Mutations in an antibody Fv designed against a Blautia DUF5659 protein

The target was the DUF5659 domain-containing protein from Blautia.

Target sequence: MQKKFQKAGLIKMNDLKLNKELYKYEDIILVTKVFSHLALIEVEEDNNYWKCRFKNCRYNTEQTELEFENYLIDYINSKGRKNDHL

Starting Fv, numbered sequentially along each of VH and VL: VH: QVQLVQSGAEVKKPGSSVKVSCKASGGRFRIYPVSWVRQAPGQGLEWMGGIYPRFGAANYAQKFQGRVTITADESTSTAYMELSSLRSEDTAVYYCARKDPEIDLETDEAYESPWIWGQGTTVTVSS VL: QSALTQPASVSASPGQSITISCTGTSSNIGGGHSVSWYQQHPGKAPKLLIFDDSKRASGVSHRFSGSKSGNTASLTISGLQAEDEADYYCASETDSDTIVFGTGTKVTVL

Folding the sequences together gives this model.
């Protein structure tokens, strides 16, 4: 499963910010494991956000962040979680 | 469960090209790899290359570099493998395969999935 | 990419156990990458037996087991039956995001 990713010569590191009121840490960490073939994703706590730093992305970073967030939303919805988070 | 359905058998002349399709049903096609594997009569399994459909990035085995093109069409959930400059030794069964790492909704755990294989496409190259 | 090394053939009598070795390198099996095993009868497509080193695919008999240590993976078939006569292939993922197959082993039931 583990794959080496080559850093580009000039790297733009974009943090994906996930509102702590909408997203749980454990859900985020689980999805980072699914995406391990695409990026090394480090999660840091901020006052209002979970900050997800995408490192060593195999492909376009911004697209990877989009797909990660889409997967996370789909996962949360699949668990049947509803109004309790809004 | 993902199912992979490949296009039908082909008979080709040397020097021509063949394009085999692999349509996926179920699962997320976009970010998981699709691989192509072949097996000539009496020979072992041979990986040709693969693609991550969403990113459009293909990776090829060195033996096939320059002769194989692997593509994907997200709108139809279909991957393609095109092999050019066909020779008699390209006579083989060609398989697509896909792996879908997922989260198990009952256990909330990430898991490795097995590679799911298509039914195979026989390509015969003869004079 | 060199193929994973398997014995060309193995034979045993019904009811015996056999083990098929599959030896790679630190860039594949030895690097902690997942190993799978396939069974192939003549004229038929390969059938997955084992994935993730030791997990049996759905519907596969408990007579088949897989293990991995260092650079070597092993498939064991216990209680050998006539229908187990087939070709067997290992496969491993690699550090290069490729897949490498073993050379194949013909199992003969005597």
């Amino acid at each position: 499963m583990q794959k080496k990713f080559q850093k580009a010569g000039l790297i733009k590191m974009n943090d994906l910010k996930l509102n702590k009121e909408l997203y749980k840490y454990e859900d985020i960490i689980l999805v980072t494991k699914v995406f391990s073939h695409l990026a090394l994703i480090e999660v840091e706590e901020d006052n209002n956000y979970w900050k997800c730093r995408f490192k060593n992305c195999r492909y376009n970073t911004e697209q990877t962040e989009l797909e990660f967030e889409n997967y996370l939303i789909d996962y949360i919805n699949s668990k049947g979680r509803k109004n309790d988070h809004l | 469960q993902v199912q992979l359905v490949q296009s039908g058998a082909e008979v080709k002349k040397p020097g021509s090209s063949v394009k085999v399709s692999c349509k996926a049903s179920g699962g997320r096609f976009r970010i998981y790899p699709v691989s192509w594997v072949r097996q000539a009569p009496g020979q072992g399994l041979e990986w040709m290359g693969g693609i991550y459909p969403r990113f459009g990035a293909a990776n090829y085995a060195q033996k096939f570099q320059g002769r194989v093109t692997i593509t994907a069409d997200e709108s139809t959930s279909t991957a393609y493998m095109e092999l050019s400059s066909l020779r008699s030794e390209d006579t083989a069964v060609y398989y697509c395969a896909r792996k879908d790492p997922e989260i198990d909704l009952e256990t909330d755990e990430a898991y490795e999935s097995p590679w799911i294989w298509g039914q195979g496409t026989t390509v015969t190259v003869s004079s | 990419q060199s193929a994973l090394t398997q014995p060309a053939s193995v034979s045993a009598s019904p009811g015996q156990s056999i083990t098929i070795s599959c030896t790679g390198t630190s860039s594949n099996i030895g690097g902690g990458h997942s190993v799978s095993w396939y069974q192939q009868h003549p004229g038929k497509a390969p059938k997955l037996l084992i994935f993730d080193d030791s997990k049996r695919a759905s519907g596969v008999s408990h007579r088949f087991s897989g293990s991995k240590s260092g650079n070597t993976a092993s498939l064991t078939i216990s209680g050998l039956q006539a229908e187990d006569e087939a070709d067997y292939y290992c496969a491993s993922e690699t550090d290069s995001d490729t897949i490498v197959f073993g050379t194949g082993t013909k199992v003969t039931v005597l």

All structures and binding outcomes described here were computed, and none was measured.

The first mutant combined VH Tyr52Phe with VL His33Tyr and was predicted to be neutral relative to the starting design, which remained the reference. VH Tyr52, in CDR-H2, had lain against target His37, Leu38, Arg58 and Tyr59 and hydrogen-bonded to Arg58, while VL His33, in CDR-L1, only grazed target Met1. Phenylalanine keeps the ring without the hydroxyl, but the mutant could not be placed reliably on the target, so its contacts were unknown.

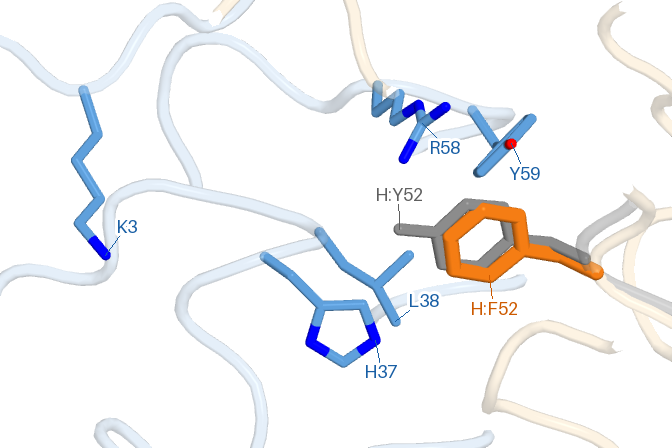
VH Tyr52Phe, with the old side chain in gray, the new one in orange, and target residues including His37, Leu38, Arg58 and Tyr59 in blue. Dashes in these pictures mark polar contacts in a single prediction; only those that persist from model to model count as bonds in the text.

VH Tyr52Arg with VH Glu112Ile also left predicted binding about the same, and the reference stood. The arginine packed against target Tyr59 and hydrogen-bonded to it, but gave up the tyrosine's wider contacts and brought a positive charge close to target Arg58. VH Ala57 also lost its contact with target Tyr59. Gains and losses may have cancelled. VH position 112, in CDR-H3, had no consistent contact with the target in either form.

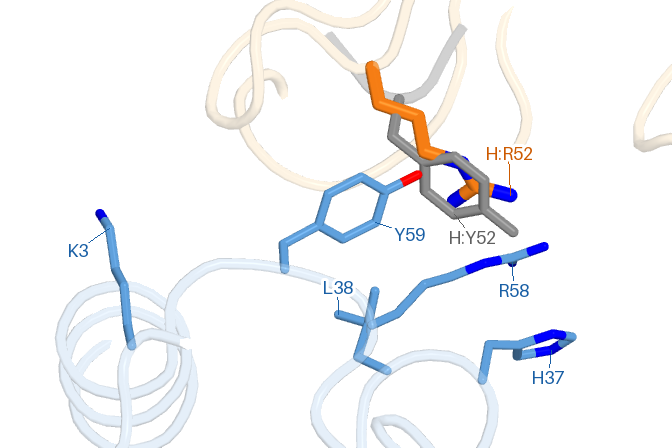
VH Tyr52Arg beside target His37, Leu38, Arg58 and Tyr59.

VH Tyr32Asn and VH Asp100Ser together were predicted to boost binding. In CDR-H1, a tyrosine that only brushed target Tyr71 became a smaller, polar residue that hydrogen-bonded to target His37. Neither aspartate nor serine at VH position 100 engaged the target steadily, although removing a charge could have affected CDR-H3 indirectly. The new bond was a plausible explanation, but neither mutation was tested alone. Both were carried forward in the new reference.

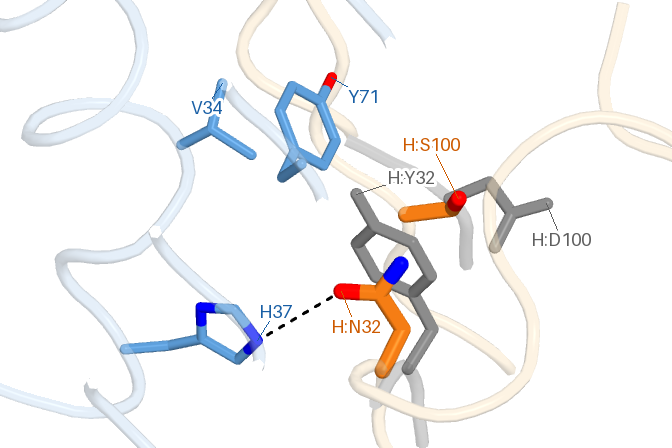
VH Tyr32Asn and VH Asp100Ser with target Val34, His37 and Tyr71.

On that background, VH Arg28Gln with VH Tyr52His was predicted to be deleterious. In CDR-H1, glutamine still rested on target Tyr71 but, being uncharged, could not keep the arginine's salt bridge to target Asp74. The smaller histidine ring retained target Leu38 and Tyr59 while losing His37 and Arg58. VH Phe55 gained contacts with target Thr64 and Glu67, apparently too little to compensate.

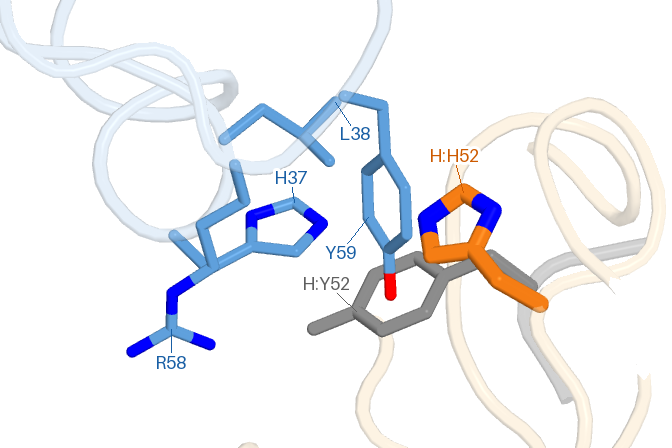
VH Tyr52His with target His37, Leu38, Arg58 and Tyr59.

Pairing VH Arg30Lys with VH Ala110Trp diminished predicted binding. VH Arg30, in CDR-H1, had packed against target Glu67 and formed a salt bridge with it, whereas lysine made no lasting contact despite having the same charge. In CDR-H3, tryptophan kept the alanine's contact with target Lys33 and added Val34. Elsewhere, VH Arg54 gained a backbone hydrogen bond with target Gln63, and VH Asn32 lost its bond to target His37. The reach and shape of arginine may matter at VH position 30, though the bulky tryptophan could also have been responsible.

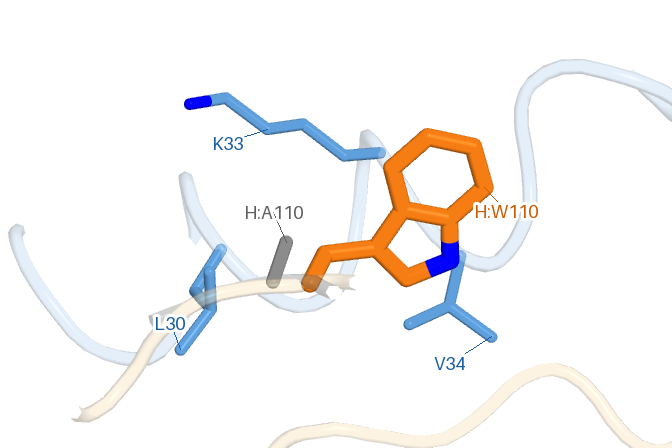
VH Ala110Trp near target Leu30, Lys33 and Val34.

The mutant carrying VH Arg30Ser and VH Ile103Asn was predicted to be strongly deleterious. In the reference, VH Ile103 of CDR-H3 sat among target Leu30, Val31, Val34, Tyr71 and Tyr75, with a backbone hydrogen bond to Tyr71. A polar amide would be expected to suit this hydrophobic, helical patch poorly, and serine could not replace the salt bridge to target Glu67. This reasoning rested on the old contacts, since the mutant's position on the target was uncertain.

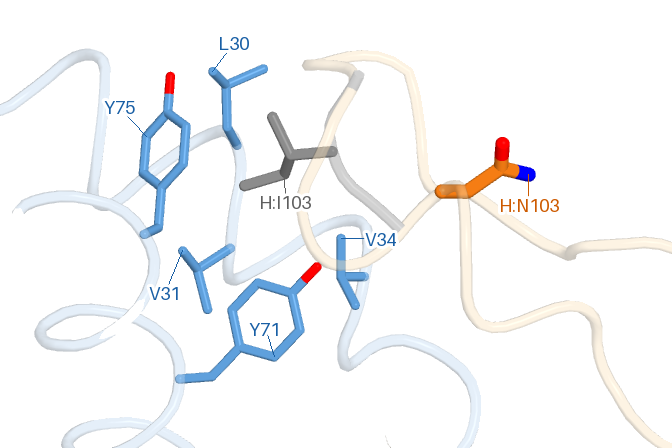
VH Ile103Asn, overlaid on the earlier design's pose, with target Leu30, Val31, Val34, Tyr71 and Tyr75.

VH Arg54Gly plus VH Trp115Ile was predicted to diminish binding. Glycine removed the CDR-H2 salt bridge to target Glu67 and left only a glancing contact with target Gln63. VH position 115, in CDR-H3, had no stable target contact before or after. New packing of VH Ile31 on target Tyr71 and VH Phe55 on target Thr64 did not rescue the mutant. The lost charge pair was the most visible cost, but an effect within the Fv could not be excluded.

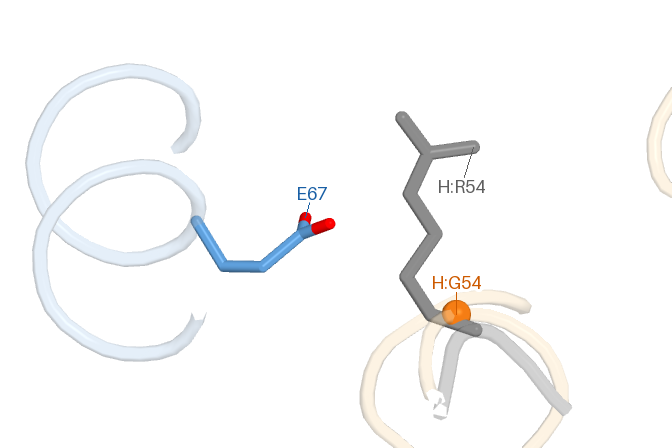
VH Arg54Gly with target Glu67.

With VH Arg30Thr and VH Ile103Leu, predicted binding fell below that of the reference. Threonine lacks the charge that paired with target Glu67, while leucine offers the patch around target Val34 and Tyr71 a hydrophobic side chain with different branching. The penalty was milder than for serine and asparagine at these positions, consistent with a preference for a nonpolar residue at VH position 103. No dependable model of the complex was obtained to support that reading.

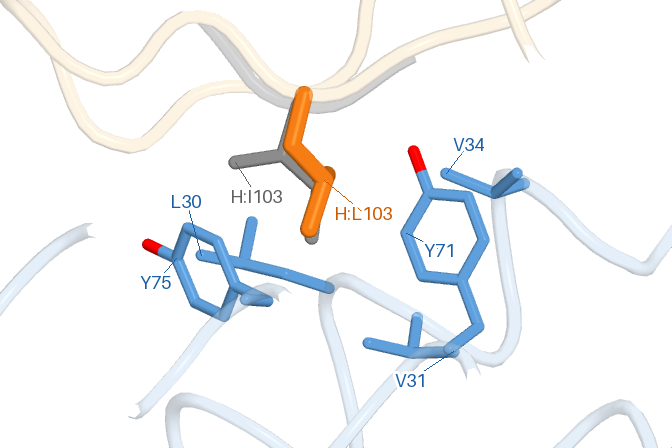
VH Ile103Leu with target Leu30, Val31, Val34, Tyr71 and Tyr75.

The combination of VH Tyr52Trp and VH Leu105Gln was predicted to be deleterious. Tryptophan preserved the tyrosine's packing partners and added a hydrogen bond to target Tyr59. In CDR-H3, VH Leu105 had leaned on target Tyr75 and Ser78; glutamine exchanged that packing for a hydrogen bond to Ser78 and kept the backbone bond to target Lys82. Nonpolar contact there may have been worth more than the added polar bonds, although the larger CDR-H2 ring could have had its own cost.

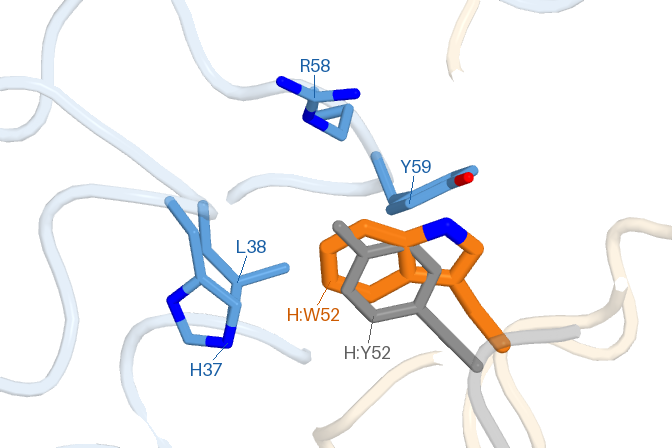
VH Tyr52Trp beside target His37, Leu38, Arg58 and Tyr59.

VH Glu102Lys with VH Ala110Pro, both in CDR-H3, was predicted to diminish binding sharply. The glutamate had hydrogen-bonded to target Tyr71, and the alanine had touched target Lys33. Lysine reverses the charge and cannot accept a hydrogen bond as glutamate does, while proline restricts the backbone. Either could have disturbed the loop, but the modelled complex was too uncertain to show how.

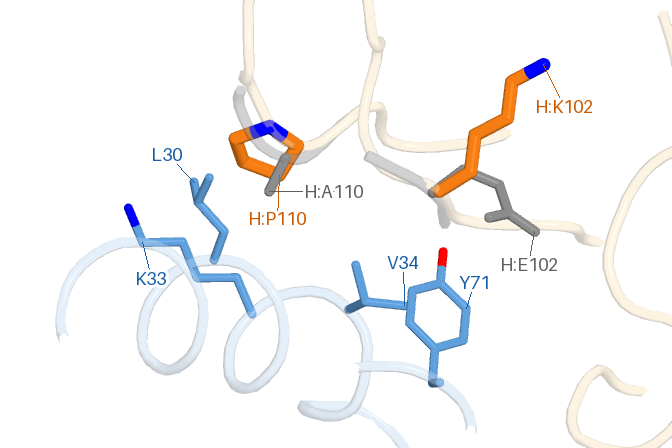
VH Ala110Pro and VH Glu102Lys with target Leu30, Lys33, Val34 and Tyr71.

Introducing VH Asn32Asp and VH Leu105Tyr was predicted to be deleterious. The first put a negative charge on the residue that had hydrogen-bonded to target His37. The second placed a large ring where leucine had fitted against target Tyr75 and Ser78. No trustworthy binding arrangement emerged, so the cause remained open.

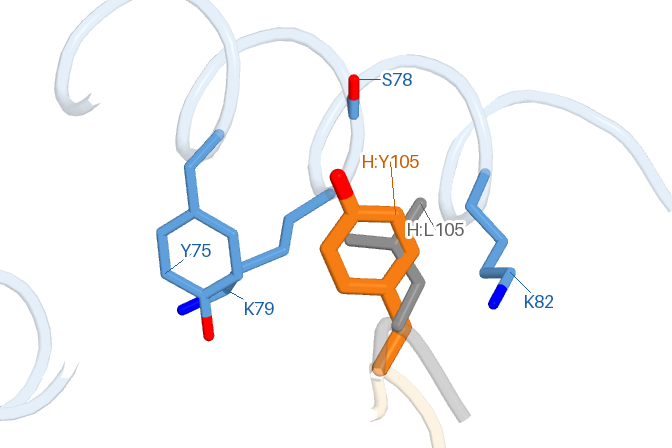
VH Leu105Tyr with target Tyr75, Ser78, Lys79 and Lys82.

The adjacent CDR-H3 mutations VH Glu109Gln and VH Ala110Ser diminished predicted binding. Glutamine skimmed target Leu30 just as glutamate had, serine kept the alanine's contact with target Lys33, and VH Phe55 gained packing on target Thr64. These contacts did not explain the decline.

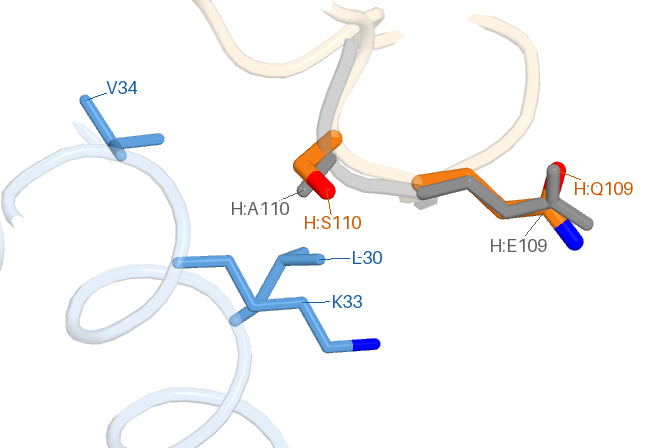
VH Ala110Ser and VH Glu109Gln near target Leu30, Lys33 and Val34.

VH Leu105Tyr, this time with VL Glu93Leu, was again predicted to be deleterious. Tyrosine maintained the leucine's contacts with target Tyr75, Ser78 and Lys82, and VL position 93, in CDR-L3, had no regular target partner either way. However, VH Ile103 lost its packing on target Val31 and its backbone bond to target Tyr71, and VH Tyr52 lost contact with target Arg58. The larger ring may have displaced its neighbours, though an indirect effect of the VL mutation was also possible.

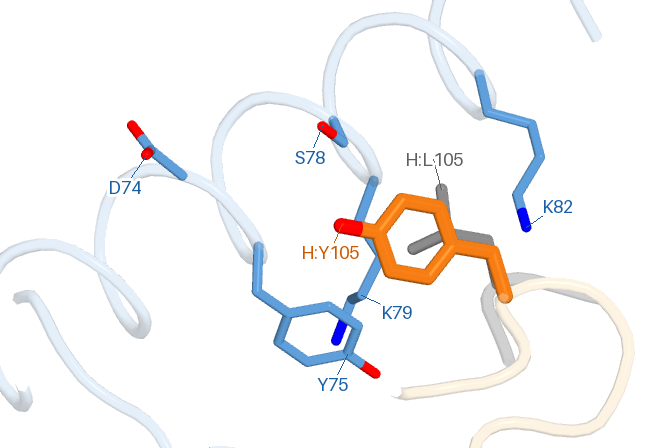
VH Leu105Tyr beside target Asp74, Tyr75, Ser78, Lys79 and Lys82.

For VH Arg28Lys with VH Leu105Pro, the prediction was diminished binding. Lysine reproduced both the arginine's packing on target Tyr71 and its salt bridge to target Asp74. Proline held the backbone bond to target Lys82 but no longer lay against Tyr75 or Ser78, and the backbone bond between VH Ile103 and target Tyr71 disappeared. The visible losses were thus in CDR-H3, which suggested, without proving, that proline was the costlier change.

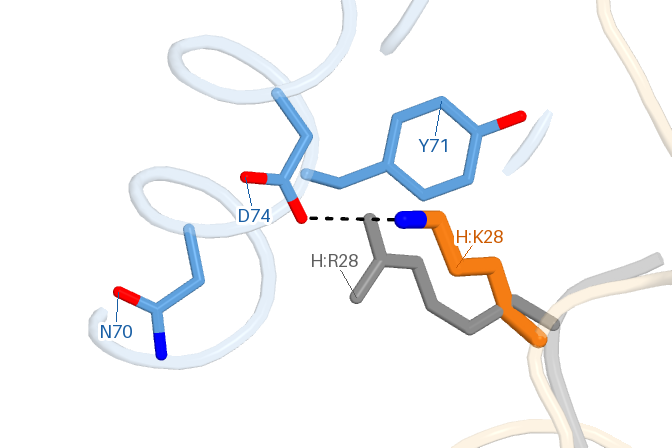
VH Arg28Lys with target Asn70, Tyr71 and Asp74.

A mutant with VH Arg28Trp and VH Leu105Trp was predicted to be deleterious. VH Trp28 spread over target Asn70, Tyr71 and Asp74 at the price of the salt bridge. VH Trp105 kept the backbone bond to target Lys82 and packed on that residue instead of Tyr75 and Ser78. VH Ile103 again lost target Val31 and its bond to target Tyr71, as it had alongside VH Tyr105, suggesting that extra bulk here unsettled the loop.

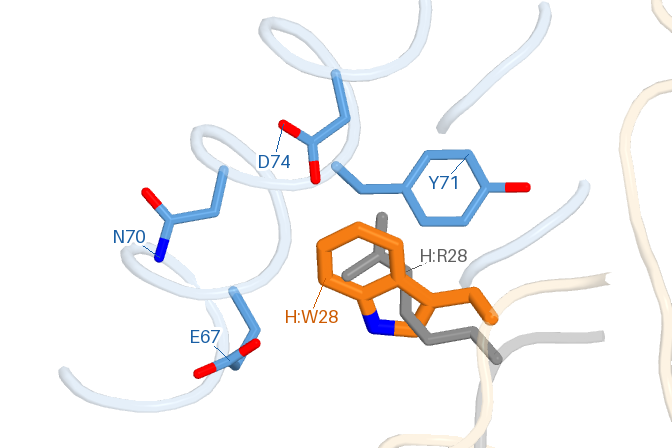
VH Arg28Trp near target Glu67, Asn70, Tyr71 and Asp74.

VH Ala57Gly together with VH Ala110Pro was predicted to diminish binding. VH position 57, in CDR-H2, had no persistent target contact in this reference or in the mutant, and proline touched target Lys33 as alanine had. The contacts offered no explanation, although both substitutions alter backbone flexibility. The drop was smaller than when the same proline accompanied VH Glu102Lys, hinting that the charge reversal had contributed there.

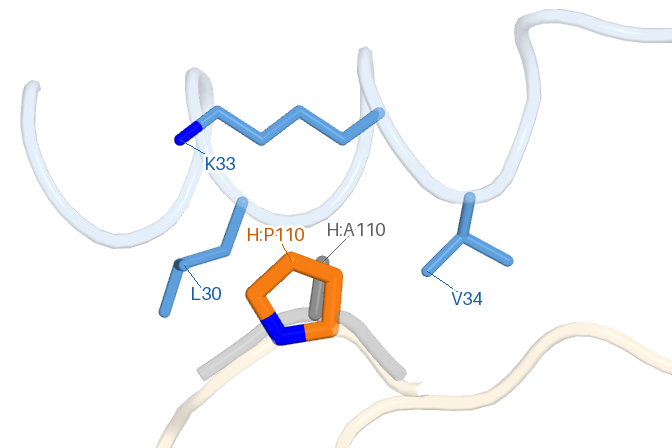
VH Ala110Pro with target Leu30, Lys33 and Val34.

VH Pro101Trp with VL His33Tyr was predicted to be strongly beneficial, and both were kept in the new reference. In CDR-H3, proline had contacted only target Val34, whereas the broad indole covered both Val34 and His37. VH Ile31 gained packing on target Tyr71 and VH Phe55 on target Thr64, while VH Asn32 lost its bond to target His37 and VH Ile103 its contact with target Val31. VL position 33 made no steady contact before or after, and its tyrosine had earlier been part of a neutral pair. The tryptophan was therefore the likelier source of the gain, though it was never tested alone.

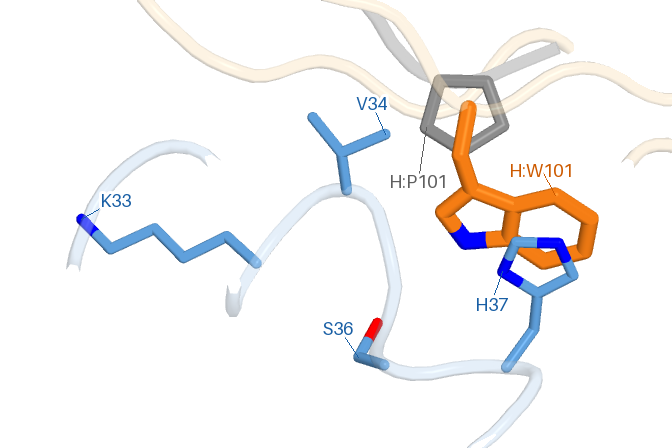
VH Pro101Trp with target Lys33, Val34, Ser36 and His37.

That mutant was the best design overall, with predicted binding far better than at the start and an interface modelled with moderate confidence. It carried VH Tyr32Asn, VH Asp100Ser, VH Pro101Trp and VL His33Tyr.

Final Fv: VH: QVQLVQSGAEVKKPGSSVKVSCKASGGRFRINPVSWVRQAPGQGLEWMGGIYPRFGAANYAQKFQGRVTITADESTSTAYMELSSLRSEDTAVYYCARKSWEIDLETDEAYESPWIWGQGTTVTVSS VL: QSALTQPASVSASPGQSITISCTGTSSNIGGGYSVSWYQQHPGKAPKLLIFDDSKRASGVSHRFSGSKSGNTASLTISGLQAEDEADYYCASETDSDTIVFGTGTKVTVL

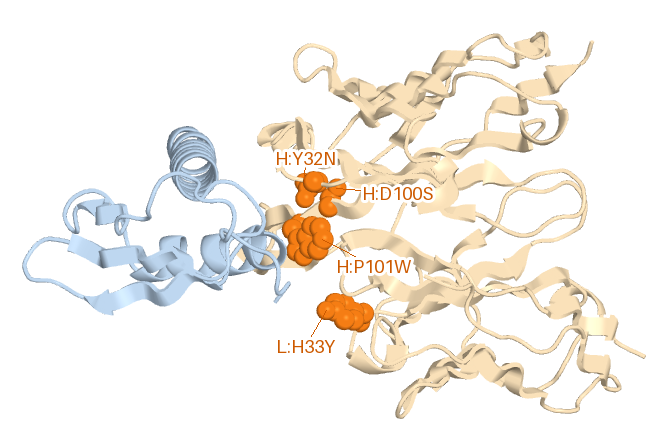
The whole final complex, with the target in pale blue, the binder in pale orange and the side chains that differ from the start as orange spheres.

Taken together, the predictions favored a binder that covered the target's helical surface with hydrophobic CDR-H3 side chains: tryptophan at VH 101 against target Val34 and His37, isoleucine at VH 103 among target Leu30, Val34, Tyr71 and Tyr75, and leucine at VH 105 on target Tyr75 and Ser78. Around these, VH Glu102 and VH Asp108 hydrogen-bonded to target Tyr71 and Tyr75 respectively, and the small VH Ala110 met target Lys33. VH Ile31 extended the packing to target Phe35 and Leu38, and the aromatic VH Tyr52 and VH Phe55 covered the area around target Leu38 and Tyr59. The favored designs also matched the target's charges, with VH Arg28 facing target Asp74, VH Arg30 and VH Arg54 facing target Glu67, and VL Asp97 facing target Arg58.

Because mutations always came in pairs, each preference is an inference. Within that limit, the predictions allowed some variation at VH 52, where phenylalanine and arginine appeared in neutral mutants. They argued against replacing the arginines at VH 28, 30 and 54, reversing the charge at VH 102, making VH 103 polar, putting an aromatic residue, glutamine or proline at VH 105, or exchanging the alanine at VH 110.